The target is an antibiotic biosynthesis monooxygenase from Rhodobacterales.

Target sequence: MTAPVVRKWNATVARADLDDWVATYRGKMLDHVRKVDGFREVVFLAERDTDPCRVTALTTWDDMDAVIRFAGDTPAKAVIPDFMKPFFVAADPEASFHDVLLQEKMQ

Starting binder sequence: SAEELMRRYRELASEGREDEAERVFDELERRVAEIADESEAKTLSALIFFAVMSGDPEYYEEAKEALARVLERR

Predicted structure:
Amino acid sequence: MTAPVVRKWNATVARADLDDWVATYRGKMLDHVRKVDGFREVVFLAERDTDPCRVTALTTWDDMDAVIRFAGDTPAKAVIPDFMKPFFVAADPEASFHDVLLQEKMQ
Amino acid sequence: SAEELMRRYRELASEGREDEAERVFDELERRVAEIADESEAKTLSALIFFAVMSGDPEYYEEAKEALARVLERR
């Protein structure tokens, strides 16, 4: 059994733009991302109480093979659609990959 | 052809002609669905979307190669 992999990408977005950033992702990207074989979930995080706000996009995948099948030879490279670029005050050029060591959902 | 549709999609996207690009992408998506199984077709269509919309030439070449591999199996 293989644990899922999380791709973690960081950027900076003005706090006033957070809602529009999320709405644009939902409206223009999410339907395409959810089609990818081996994709599990996406979480957008914004650091509390700062402006401009540090943000993190976490995408969860079945394994690195799923990531590589989709993203090719350089899966860490940040490939940002042109319509998303105006949101970013700063954007990390690369993401990092993480094994999930513990995930517990409380009911 | 699927390859001609992909070139046209990239051209329209680069010119900012979003409605036209979307129509070409929808047709390309239908063509890919005819030549690959559901899982492979959906992944390839998403790859093409992100490759074209990012404007990244290396990523576009990877997407083009992926399409060519699917077409060659048919």

All structures and binding effects described here are computed by a model rather than measured.

## Mutant 1: E29Q

What happens when E29Q removes a negative charge from binder helix 2? The substitution is predicted to be harmless. E29 forms a salt bridge with target K35, whereas glutamine only grazes that lysine, so the bridge appears dispensable. The starting sequence remains the working design.

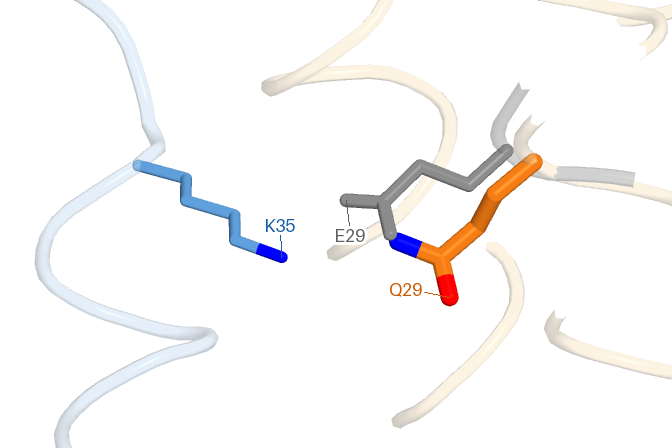
E29Q beside target K35, with the old side chain in gray, the new one in orange and target residues in blue. Here and below, any dashes link polar atoms that lie close in one sampled model; the discussion ignores those that don't recur across predictions.

## Mutant 2: Y59A

How does the binder respond to Y59A, which removes a ring from helix 4? Computed binding stays about level, and the working design is unchanged. Tyrosine rests against target A71 and V79, while alanine hardly reaches V79. A few contacts elsewhere also disappear, yet the ring seems to contribute little overall.

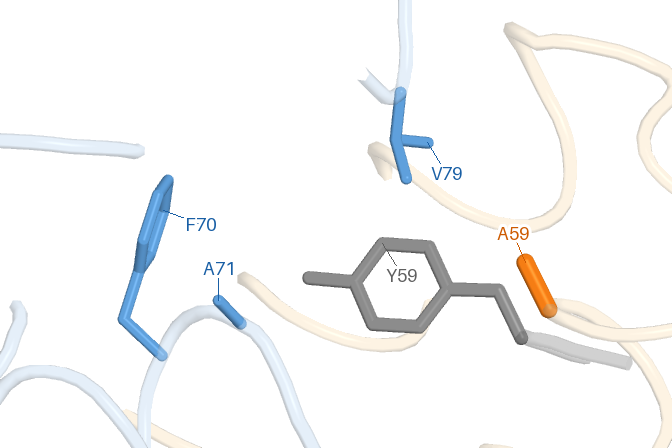
Y59A with target F70, A71 and V79.

## Mutant 3: Y59R

What does arginine do at the same position, in Y59R? Predicted affinity is much higher, and this mutant becomes the working design. R59 lies against target A71 and G72 and hydrogen-bonds to the backbone of F70 and A71. Arginine is a good donor for backbone carbonyls, which may explain the gain. Elsewhere, binder E18 gains a salt bridge with target K28, and binder F50 and M53 reach target V79 and P81, respectively.

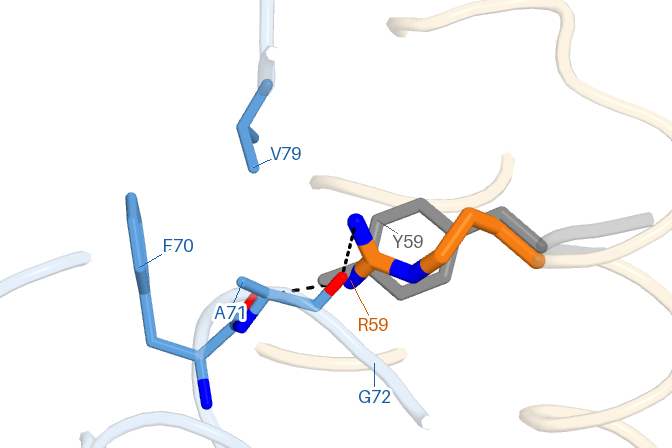
Y59R with target F70, A71, G72 and V79.

## Mutant 4: F49V

What follows when F49V puts a smaller hydrophobic residue in helix 3? Computed binding goes down sharply, so F49 stays. Its ring sits against target H32 and F83, and valine is probably too short to replace it. The mutant cannot be placed reliably on the target, leaving its contacts unknown.

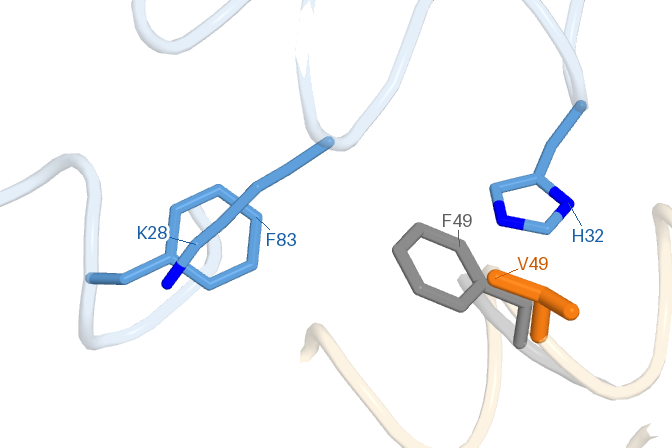
F49V with target K28, H32 and F83.

## Mutant 5: K42Q

How does K42Q, which neutralizes a lysine in helix 3, affect the design? It is predicted to be harmful and is set aside. Both side chains lean on target K35, so the contacts do not explain the difference, although the lost charge may matter.

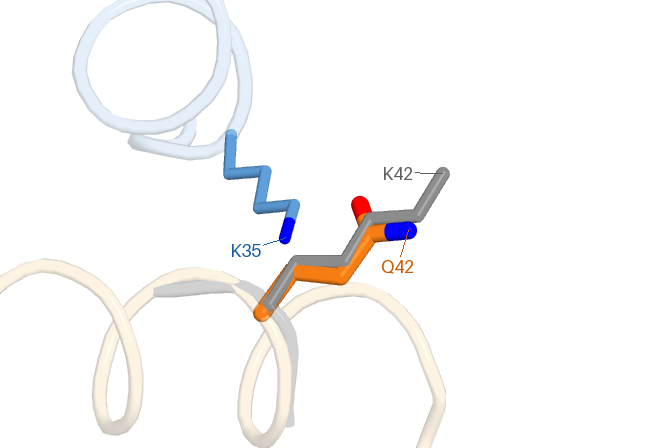
K42Q with target K35.

## Mutant 6: R59F

What is the effect of a plain aromatic ring in helix 4, through R59F? This mutant is expected to be a much weaker binder, and R59 is kept. Phenylalanine touches target A71 and V79 but cannot make arginine's hydrogen bonds to the target backbone. Binder F50 also loses contact with target V79. Hydrophobic contact seems a poor replacement for those bonds.

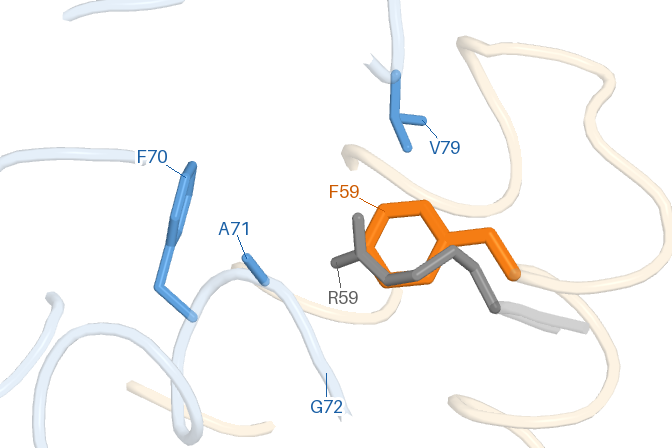
R59F with target F70, A71, G72 and V79.

## Mutant 7: K42E

What if K42E reverses the charge at binder position 42? Predicted affinity is much lower, and the substitution is dropped. Glutamate still lies against target K35, while binder T43 gains contact with target V36 and binder R59 loses target G72. With the neutral residue unfavorable and the acidic one more so, this position probably prefers positive charge.

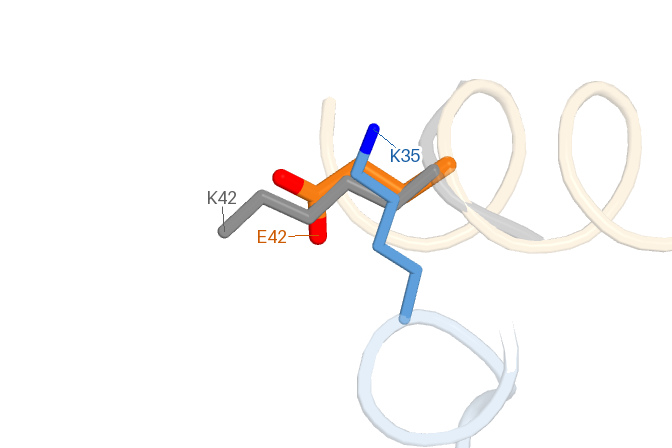
K42E with target K35.

## Mutant 8: K42R

How does K42R, an exchange of one basic residue for another, compare? Predicted affinity is essentially unchanged, so the working design keeps lysine. Arginine preserves the contact with target K35 and adds a hydrogen bond to the backbone of target R34. The shared charge appears to count for more than the extra bond.

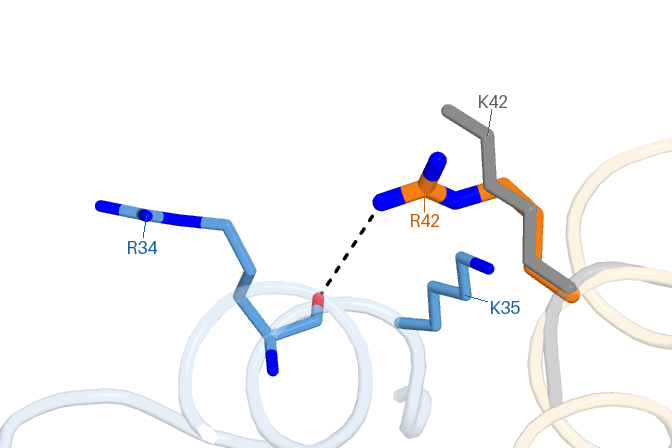
K42R with target R34 and K35.

## Mutant 9: L47R

What happens when L47R replaces a hydrophobic residue in helix 3 with a charged one? Computed binding goes up, and R47 joins R59 in the working design. Leucine only brushes target R69, and arginine makes similarly light contact with target I68, R69, G72 and D73.

The clearer changes lie elsewhere. Binder T43 meets target V36. Binder R59 trades its hydrogen bond to the backbone of target F70 for one to T74, stops resting against A71 and G72, and approaches the positively charged target R7. The benefit may come from this rearrangement, or from placing a positive charge near target D73.

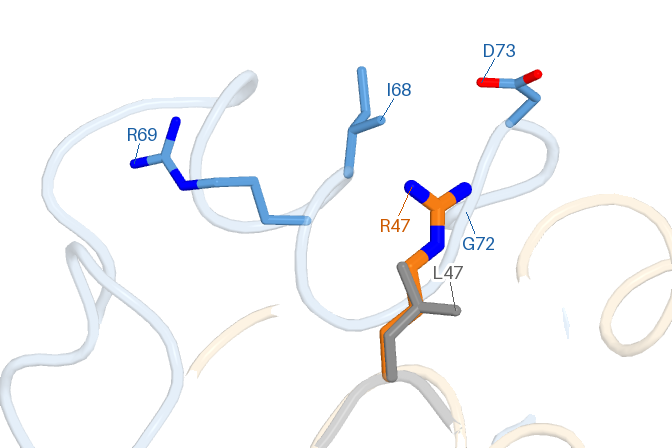
L47R with target I68, R69, G72 and D73.

## Mutant 10: E18Y

What does E18Y, which puts an aromatic residue in helix 2, do? It is predicted to be harmful, so E18 stays. The salt bridge with target K28 gives way to a glancing contact with target D82. Binder F50 loses target H32 and V79, although other helix 3 residues gain contacts. The cost may therefore reflect a wider shift of the interface.

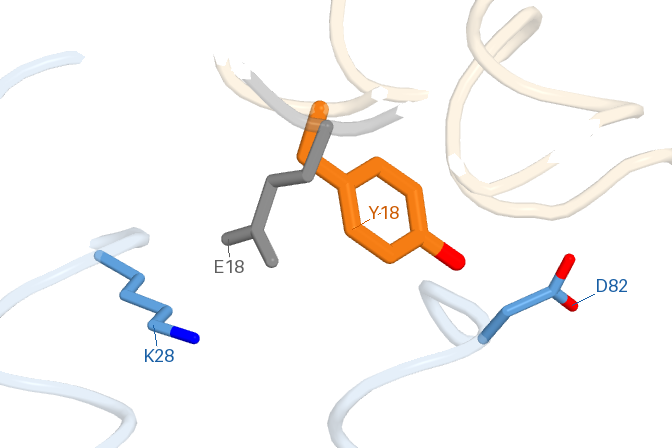
E18Y with target K28 and D82.

## Mutant 11: F50S

How does the design fare with a small polar residue in helix 3, through F50S? Predicted affinity is far lower, and F50 is retained. Its ring nestles among target M29, H32, V33, F70, V79 and P81, of which serine reaches only F70. Binder T43 and E58 lose contacts too. Leaving this largely hydrophobic pocket unfilled is the likely cause.

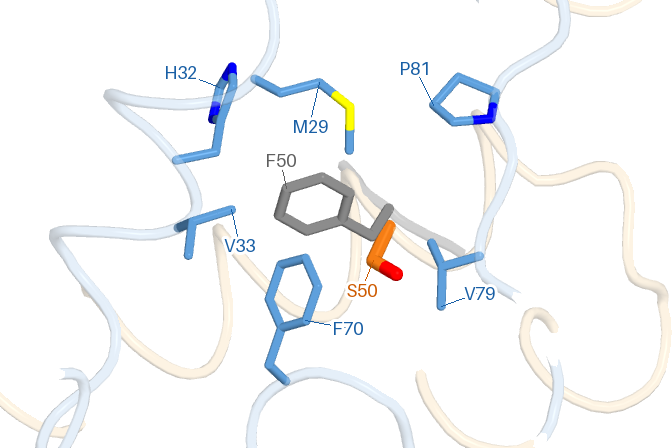
F50S with target M29, H32, V33, F70, V79 and P81.

## Mutant 12: K42R with R47 present

What does K42R do now that the working design carries R47? It is again predicted to be harmless, with no gain, and is not carried forward. As before, arginine keeps the contact with target K35 and bonds to the backbone of target R34. Either basic residue seems to serve.

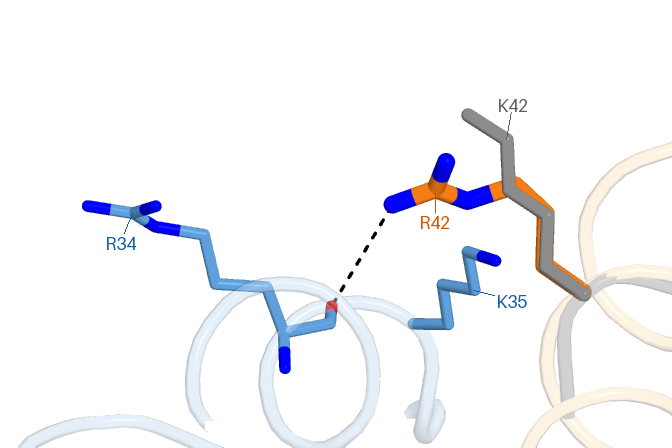
K42R with target R34 and K35.

## Mutant 13: E29K

What comes of reversing a charge in helix 2 with E29K? Computed binding goes down, so E29 remains. The salt bridge with target K35 is replaced by two positive charges close together, and target H32 loses binder F25 while gaining binder A46. Since glutamine is tolerated here, repulsion is a likelier cause than the missing bridge.

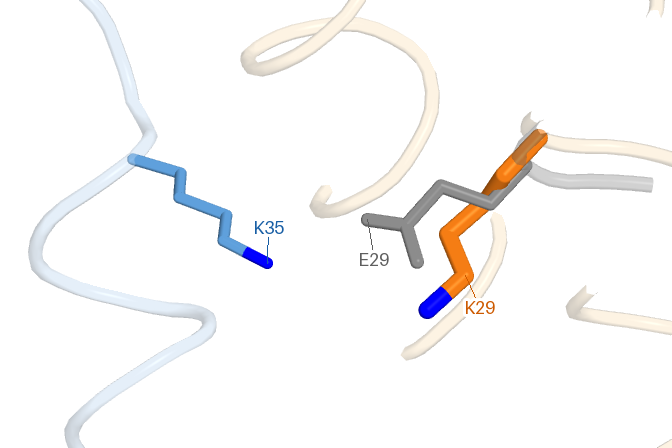
E29K with target K35.

## Mutant 14: R59Y

How does R59Y, which restores the starting tyrosine, behave alongside R47? The mutant is expected to be a weaker binder and is not kept. In the working design, R59 hydrogen-bonds to the backbone of target A71, T74, K77 and A78. Tyrosine bonds to the backbone of target F70 and touches A71 and V79, but its single hydroxyl probably cannot match arginine's hold on the loop.

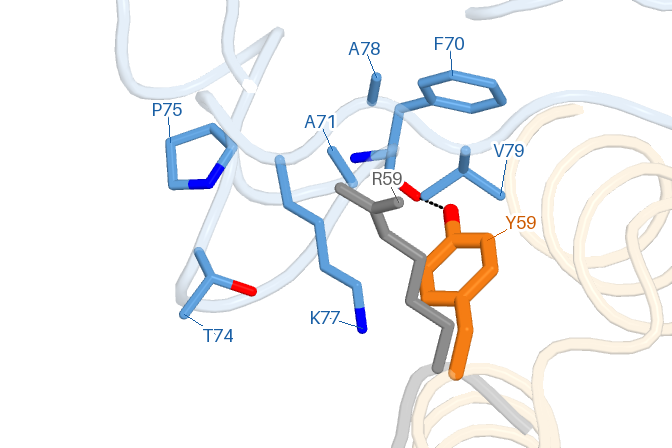
R59Y with target F70, A71, T74, P75, K77, A78 and V79.

## Mutant 15: R47W

What happens when R47W brings a large ring into helix 3? Computed binding falls steeply, and R47 stays. Tryptophan settles against target G72, replacing arginine's light contacts, and binder R59 loses its bond to the backbone of target T74. That bond is absent with both leucine and tryptophan, suggesting that R47 helps position R59.

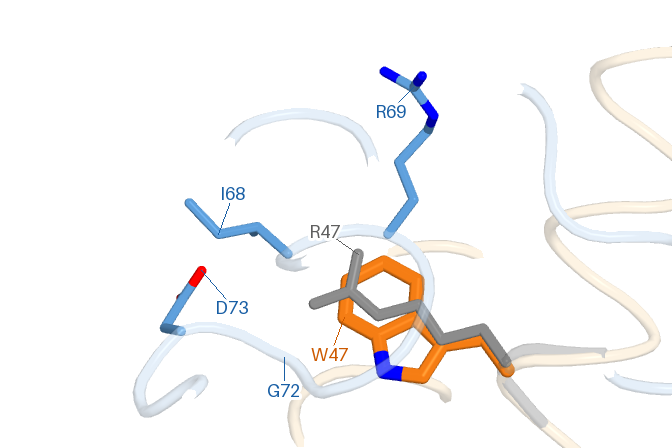
R47W with target I68, R69, G72 and D73.

## Mutant 16: E18R

What is the result of E18R, a charge reversal in helix 2? Predicted affinity is about the same, and the working design keeps E18. Arginine gives up the salt bridge and places its positive charge near target K28 at no evident cost. The lost bridge alone is thus unlikely to explain the E18Y result.

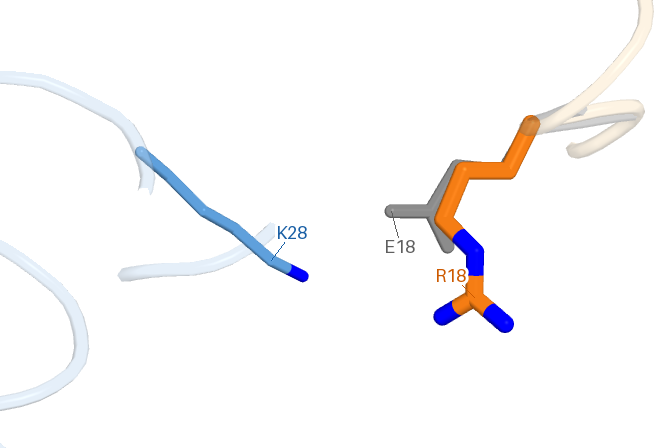
E18R with target K28.

## Mutant 17: E18K

And how does lysine fare there, in E18K? Computed binding holds steady, leaving the working design as it is. K18 loses the salt bridge with target K28 and finds no lasting partner, so this position apparently need not touch the target.

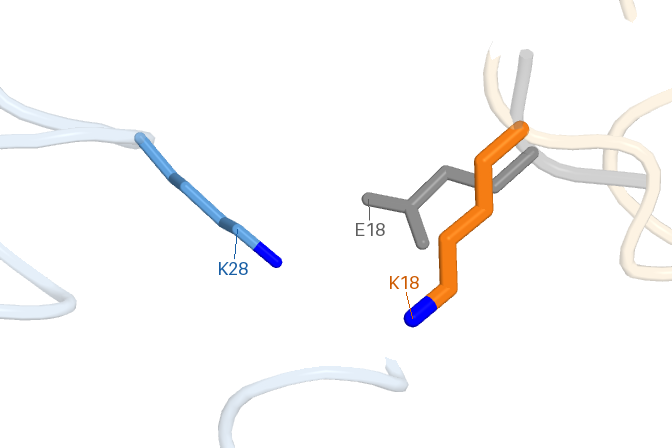
E18K with target K28.

## Mutant 18: F50N

What does an amide side chain do in helix 3, with F50N? It is predicted to be very harmful, and F50 stays. Asparagine touches target F70 and hydrogen-bonds to its backbone but misses the rest of the pocket. Despite some new contacts nearby, binder F49 loses target F83, and binder M53 loses its backbone hydrogen bond with target D82. As with serine, a smaller polar group seems unable to replace the ring.

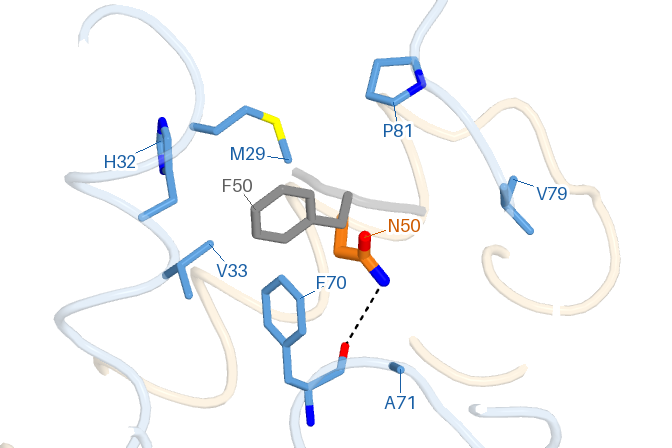
F50N with target M29, H32, V33, F70, A71, V79 and P81.

## The resulting design

The best design in the series is L47R+Y59R. It is expected to be a much stronger binder than the starting sequence, and its interface is modelled with confidence.

Final binder sequence: SAEELMRRYRELASEGREDEAERVFDELERRVAEIADESEAKTLSARIFFAVMSGDPERYEEAKEALARVLERR

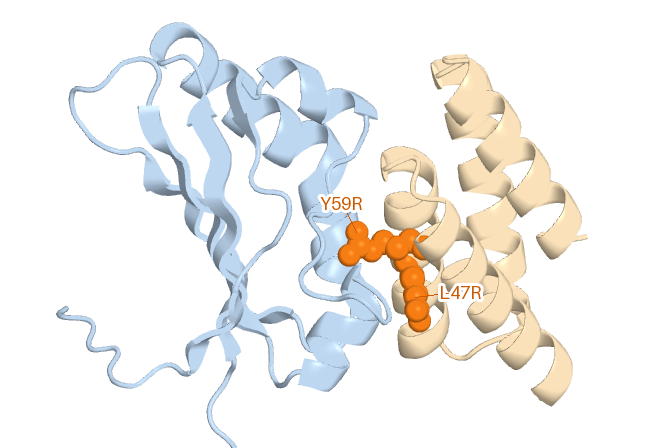
The whole final complex, with the target in pale blue, the binder in pale orange and the side chains that differ from the start as orange spheres.

## What this target wants

The predictions favor an aromatic core on binder helix 3, with F49 against target H32 and F83, and F50 in the pocket that includes target M29, V33, F70 and P81. Beside it, they favor arginine at binder position 59 to hydrogen-bond with the target backbone between A71 and A78, arginine at 47, and either lysine or arginine at 42.

The salt bridges from binder helix 2 appear optional: position 18 accepts either charge, and 29 accepts glutamine. In the binder, the predictions argue against valine at 49, small polar residues at 50, aromatic replacements for the arginines at 47 and 59, a neutral or acidic residue at 42, lysine at 29 and tyrosine at 18.